# A nanobody against a bacterial EndoU nuclease domain

The target is a bacterial EndoU nuclease domain-containing protein.

Target sequence: MGFYQLGKVGLVIFKTPIAAKGVIQLTKKTFGHTFTTHGDNMTNFLLNRAKGSGMVQGQFLNNQKAAQFILDNVSKTLNGAVNIPIPKGFPARIIMPDGTFKAATHIRLVPSGSGVKTAYPLIP

Starting nanobody, numbered sequentially along the chain: QVQLVESGGGLVRTGGSLRLSCAASGSGVSNKPMKWYRQAPGLQREWIATIASDGHTYYASSVEGRFTGSRENEETVYLYLNNLEPEDTAVYYCEVSIRRGRISYWGQGTQVTVSS

In silico complex, binder last:
């Protein structure tokens, strides 16, 4: 997926997946439930879910950087979900059921027909 | 309908090792994440390990480096307890959730007692 502007003569409707000033729109069509579940404002939800489920939870600590990473890598999901390594210091973490944190090492992308249905940090 | 059976507990000296097992049976339990918890007298049940469906294992900070979980098959997991300390004395439980986490099943537990 690339970036494009609306072009038109008359009343033709196009999509612009990237808003002005470089702010990525965090739409459900493109990102599914990525940021409503794993976003940078979801700390308390994810702490509670980890504790209650006994399952680790990945969290992005900067939604715009995560969105850019996802868009840059979504083409790698051609054959299904993938785990993609992230650089040291990427703003992402793993929340453990005991409430402690670990640095994430990868981001998993789960494709949809128009982007991802979800993405989240993990340690494979 | 679902049953979990823990086994392998016992009395062991400080520094000793045990292997716990958890066997799940019943509809819907195949290859689900299986979790280990423990509860010492007077304390809240504490999560200690998760063996996820994809084979990844995760540990509470209190046991990391000493305990190792593994999956034998779709219904059975182990927990290897090494370098045991008196603070590890507890009843150890396994847990599985089905129906997307809506229903949880617990075993009856297996006692681990670590003596000085």

Every structure and outcome here comes from computer prediction, with nothing measured in a lab.

## CDR2 and the target's C-terminal end

Does the nanobody's H56L variant gain or lose affinity compared with the starting design?

It gains predicted affinity and becomes the working design. In CDR2, histidine rests against target P124, and leucine keeps that contact, while binder K35 adds one with target M55. A nonpolar side chain may suit the proline ring, though the contacts change too little to establish the cause.

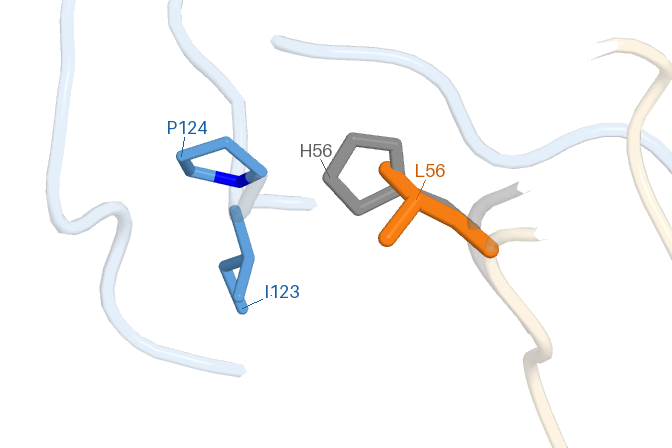
H56L near target I123 and P124, with the old side chain gray, the new one orange and target residues blue. Throughout, dashed lines are the polar contacts of just the one model drawn; the text follows the consensus of the predictions, so the two can differ.

With L56A, does the binder become less sticky toward the target?

Yes, far less sticky in the model, so leucine stays. The variant has no reliable bound arrangement. Alanine is also nonpolar, but its lone methyl group is probably too short to replace leucine against target P124.

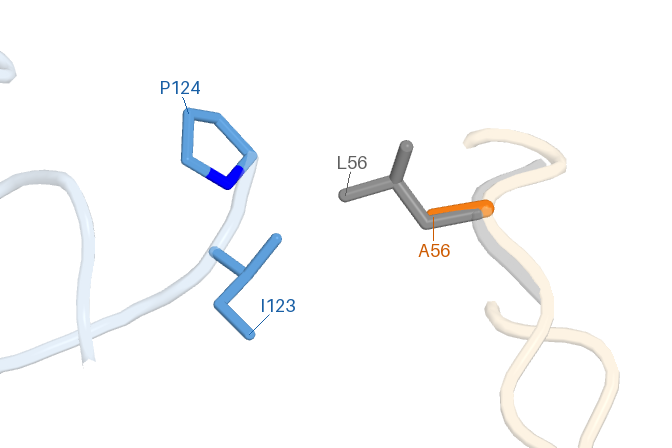
L56A overlaid on the earlier pose, beside target I123 and P124.

Does the Y58L variant outperform the working design?

No, it is predicted to underperform badly and is dropped. Binder Y58, also in CDR2, lies against target V56 and M96, and with leucine the model cannot place the nanobody with confidence. This nonpolar patch seems to favor a broad, flat ring.

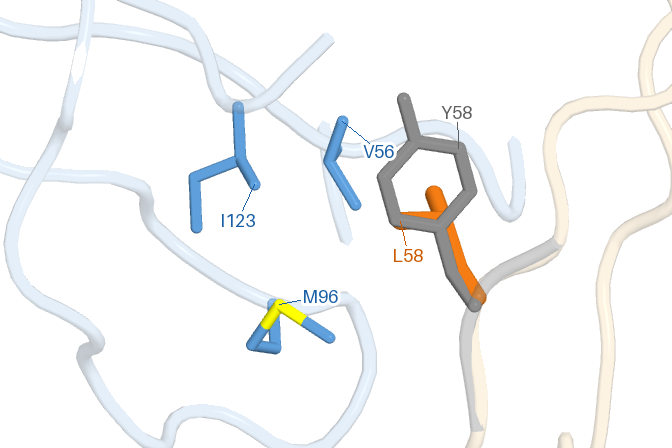
Y58L overlaid on the earlier pose, with target V56, M96 and I123.

Would you keep the G55R/Y58F variant or drop it?

Drop it, as predicted binding suffers greatly. Binder G55 has no lasting target contact, and phenylalanine retains the ring that meets target V56 and M96, yet no dependable complex emerges. The contacts do not explain this, and neither swap can be blamed alone.

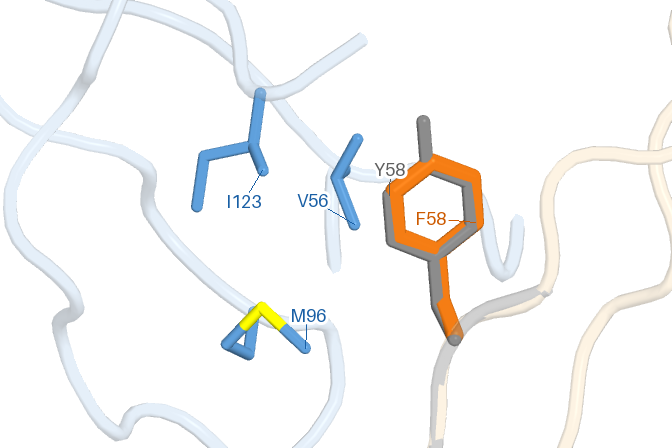
Y58F overlaid on the earlier pose, with target V56, M96 and I123.

## The CDR1 and CDR2 loops

Does P33M/K35N/Y58V gain or lose affinity?

It loses a great deal of predicted affinity and is set aside. In the working design, CDR1 residue P33 touches target M55, its neighbor K35 touches target G54 and M55, and Y58 covers target V56 and M96. Replacing all three leaves the docking uncertain, and any of them could be responsible.

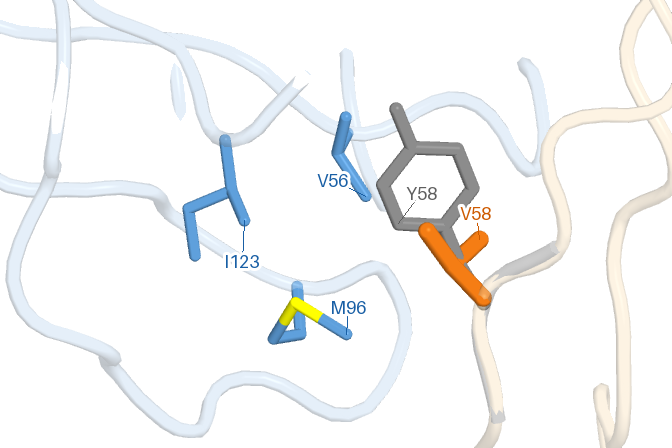
Y58V overlaid on the earlier pose, with target V56, M96 and I123.

Does K32Q/D54E make the binder less sticky?

No, it is predicted to be stickier, and both swaps join the working design. One removes a positive charge from CDR1 and the other lengthens an acidic side chain in CDR2. Neither position steadily touches the target before or after, so direct contacts cannot account for the gain.

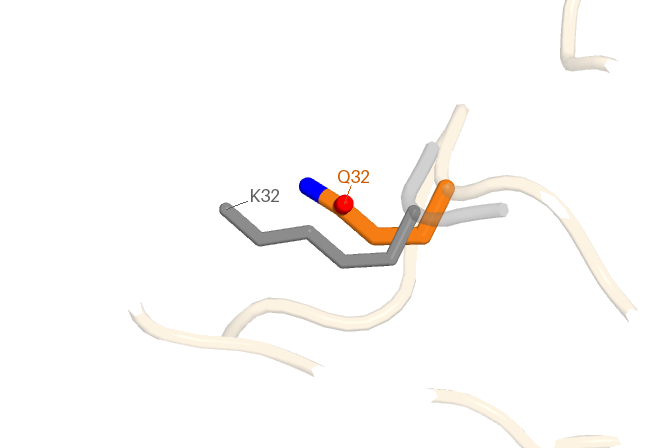
K32Q, with no target residue near enough to draw.

Is it fair to say that G28S outperforms the working design?

No, its computed performance is about on par, and glycine stays. Neither glycine nor serine at this CDR1 position has a lasting target contact, which probably explains why a small added side chain matters so little.

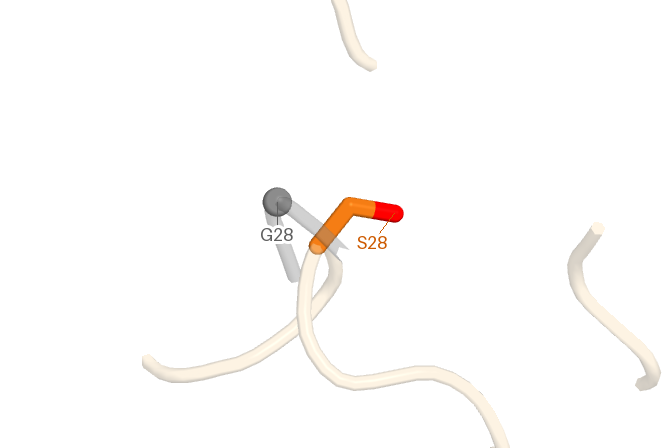
G28S, with no target residue close enough to appear.

Is the A52Q/S53A/G55R variant one to keep or to drop?

Keep it, since predicted binding improves, and all three CDR2 swaps carry forward. None of the old residues holds a steady target contact. The longer Q52 just grazes target M55, binder A53 and R55 still make no lasting contact, and binder L56 loses touch with target P124. The loop may settle differently, but no single swap can take the credit.

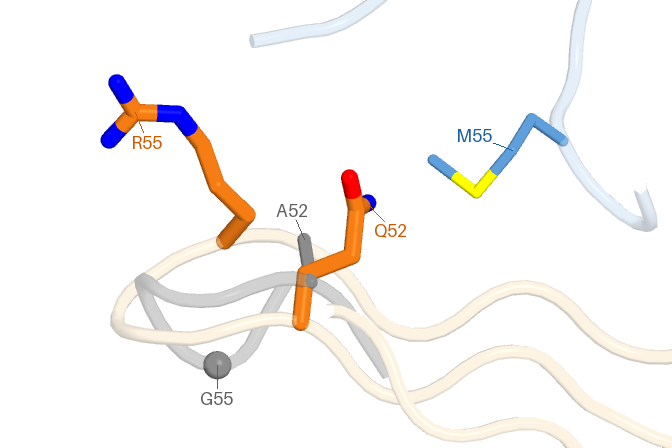
A52Q and G55R, with target M55.

## CDR2 along the target's loops and strand

Does T50P gain or lose affinity against the working design?

It loses heavily in the prediction, so threonine stays. Binder T50 hydrogen-bonds to the backbone of target G54 and leans on target M55, whereas the proline variant has no trustworthy docked position. Proline cannot donate a hydrogen bond and may also distort the binder's backbone.

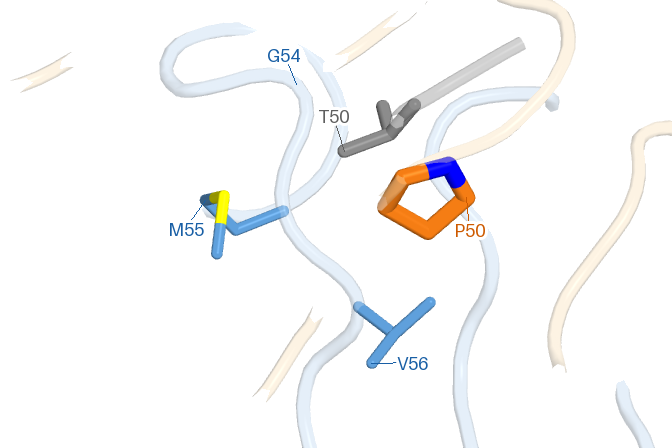
T50P beside target G54, M55 and V56.

With L56M, does the binder become less sticky?

No, it is modelled as about equally sticky, and leucine is retained. In the working design L56 now rests on target I123. Methionine only brushes I123 and P124, while binder K35 picks up a contact with target G54. Another medium-sized nonpolar side chain appears to serve about as well.

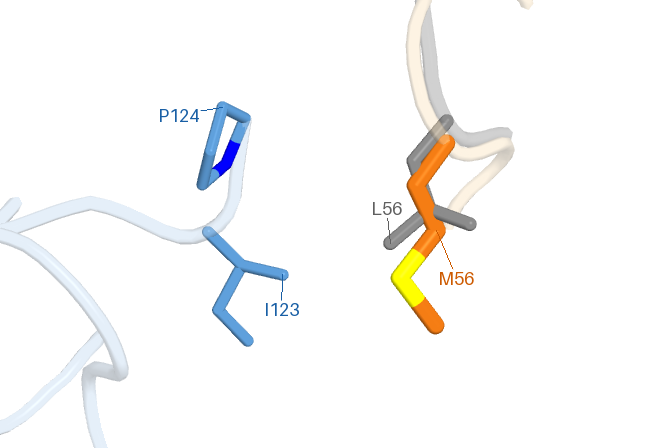
L56M beside target I123 and P124.

Does Y58R outperform the working design?

No, it falls far short in the model and is discarded. Binder Y58 now hydrogen-bonds to the backbone of target I123 as well as covering V56 and M96. Arginine yields no convincing complex, plausibly because a flexible, charged side chain fits that nonpolar surface poorly.

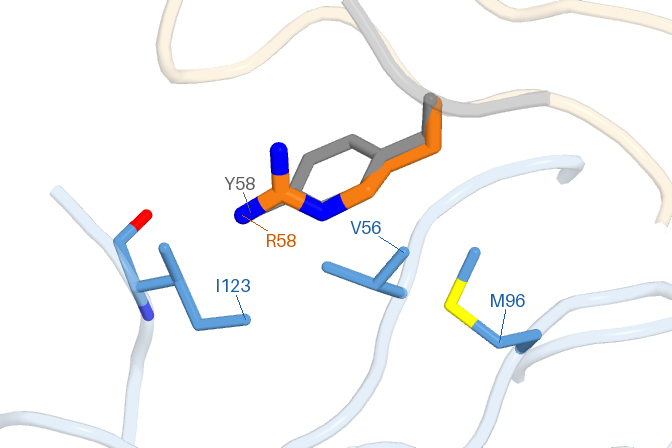
Y58R overlaid on the earlier pose, with target V56, M96 and I123.

Would you keep Y58V/Y59L or drop it?

Drop it, because predicted binding suffers. Valine still reaches target V56 and M96 but lacks the hydrogen bond to I123, and binder L59 skims M96 just as tyrosine does. Binder T50 also loses its contact with target M55, and binder L56 its contact with I123. The smaller residue at 58 may support the interface less well, though the two swaps cannot be separated.

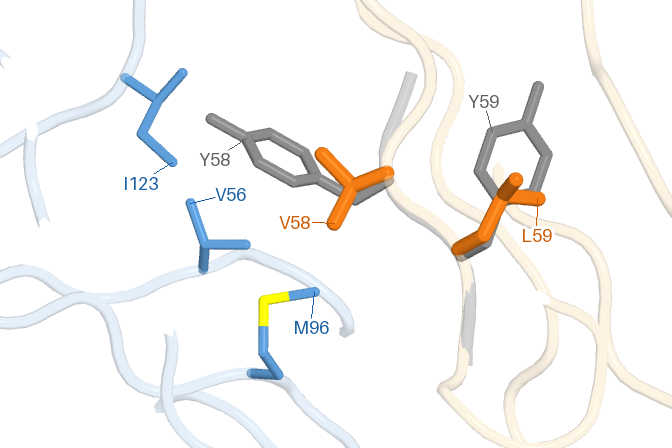
Y58V/Y59L with target V56, M96 and I123.

Does Y58F gain or lose affinity?

It gains predicted affinity and enters the working design. Phenylalanine gives up the hydrogen bond to target I123 but nestles against that residue along with V56 and M96. Binder Q52 settles onto target M55 and binder L56 regains P124, while T50 slips off M55. The ring therefore seems to matter more than the hydroxyl.

Both this swap and G55R are now in the working design, although the pair fared badly earlier. Their predicted effect appears to depend on the surrounding residues.

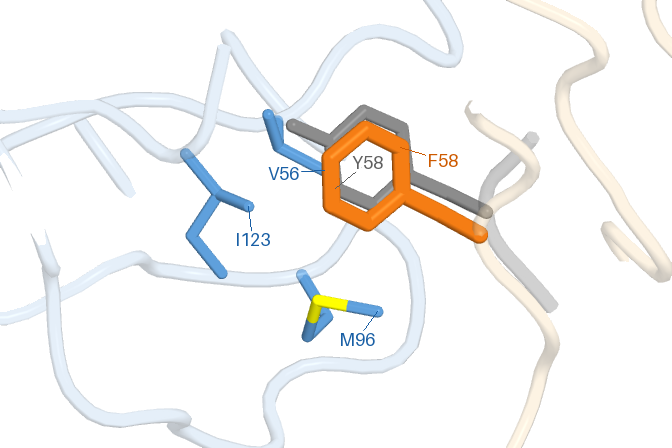
Y58F with target V56, M96 and I123.

Does R55G/L56Y/F58Y leave the binder less sticky?

Yes, much less so by prediction, and it is not adopted. Binder G55 grazes target P124, where arginine has no steady contact. Y56 keeps target I123 but trades P124 for packing and a hydrogen bond with K102. Y58 keeps the ring's contacts and restores the bond to the I123 backbone, while binder Q52 loses target M55. Extra hydrogen bonds evidently do not ensure a better prediction, and the contacts do not single out a cause.

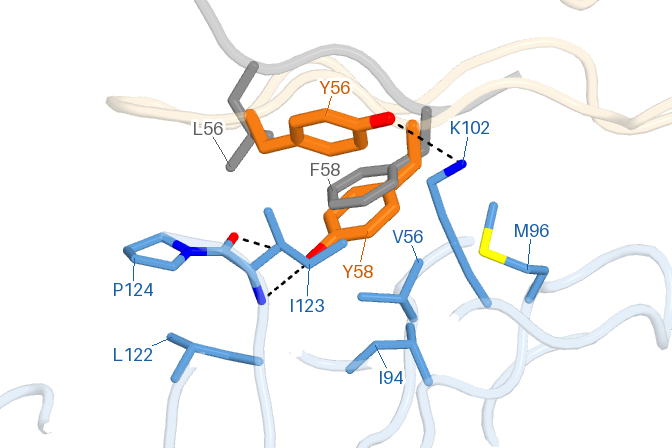
F58Y and L56Y among target V56, M96, K102, I123 and P124.

## The contacts with target I123, P124 and M55

Does L56H outperform the working design?

No, the two are predicted to be on par, so leucine remains. Histidine keeps the contact with target I123 and replaces packing on P124 with a hydrogen bond between the two backbones. Binder W47 gains contact with target M96 and T50 with M55, while Q52 loses M55. Leucine's earlier edge over histidine thus seems to depend on context.

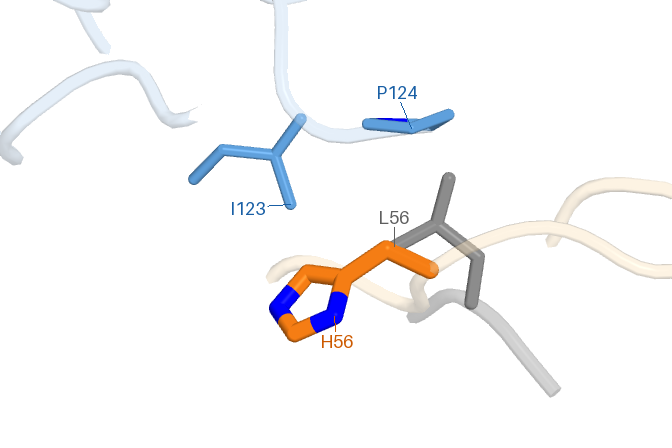
L56H beside target I123 and P124.

Should P33T be kept or dropped?

Dropped, as computed binding weakens. Threonine touches target M55 just as proline does, and binder K35 gains a hydrogen bond to the backbone of target S53, but binder Q52 loses M55. Proline's rigidity may help hold CDR1 in a shape that suits this target loop.

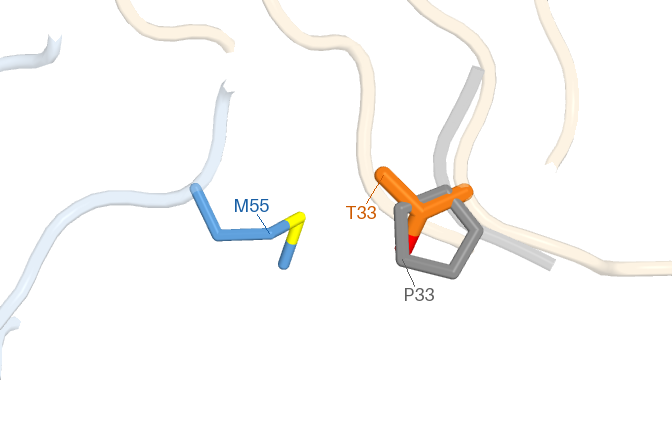
P33T beside target M55.

Does P33R/L56M/F58Q gain or lose affinity?

It loses a large amount of predicted affinity, and the working design stands. The swaps replace the binder's proline against target M55, its leucine against I123 and P124, and its ring against V56, M96 and I123. No credible bound structure results. Methionine alone was tolerated earlier, so suspicion falls on the charged and polar replacements, without deciding between them.

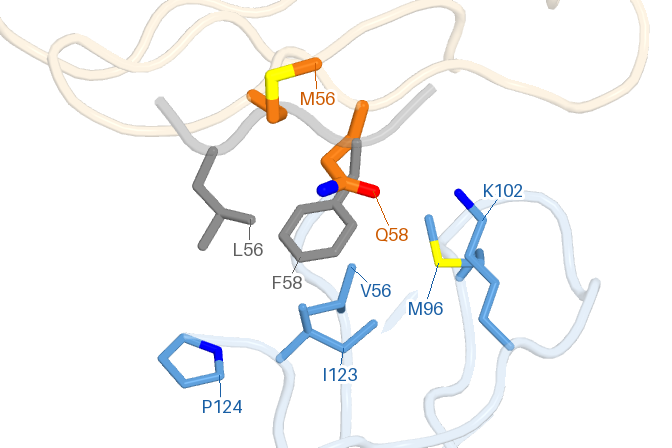
F58Q and L56M overlaid with target V56, M96, K102, I123 and P124.

## What this target wants

The best design carries K32Q/A52Q/S53A/D54E/G55R/H56L/Y58F. It is predicted to bind far better than the starting nanobody, with a confidently modelled interface.

Its sequence: QVQLVESGGGLVRTGGSLRLSCAASGSGVSNQPMKWYRQAPGLQREWIATIQAERLTFYASSVEGRFTGSRENEETVYLYLNNLEPEDTAVYYCEVSIRRGRISYWGQGTQVTVSS

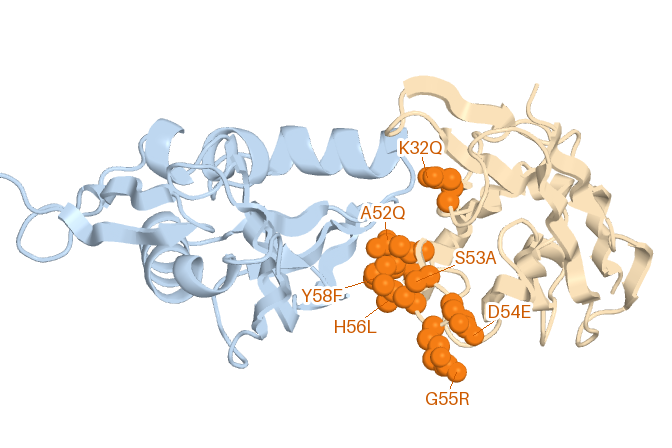
The final complex, with the target pale blue, the binder pale orange and side chains that differ from the start as orange spheres.

The predictions favor an aromatic ring at binder position 58, covering target V56, M96 and I123, with phenylalanine preferred in the refined CDR2 loop. At 56 they favor a medium-sized side chain near target I123 and P124. Leucine serves, with methionine and histidine comparable in the designs where each was swapped in alone.

Around target G54 and M55, they favor the binder's rigid P33 and hydrogen-bonding T50, with K35 and Q52 adding contacts. The framework contributes too: binder W47 rests on target P97 and D98, S61 hydrogen-bonds to D98, and E64 forms a salt bridge with target K102. These three were never varied, so their importance is untested.

The predictions disfavor non-aromatic residues at 58, alanine at 56, proline at 50 and threonine at 33. They also caution against judging a swap by added hydrogen bonds, or assuming that it behaves the same way once its neighbors change.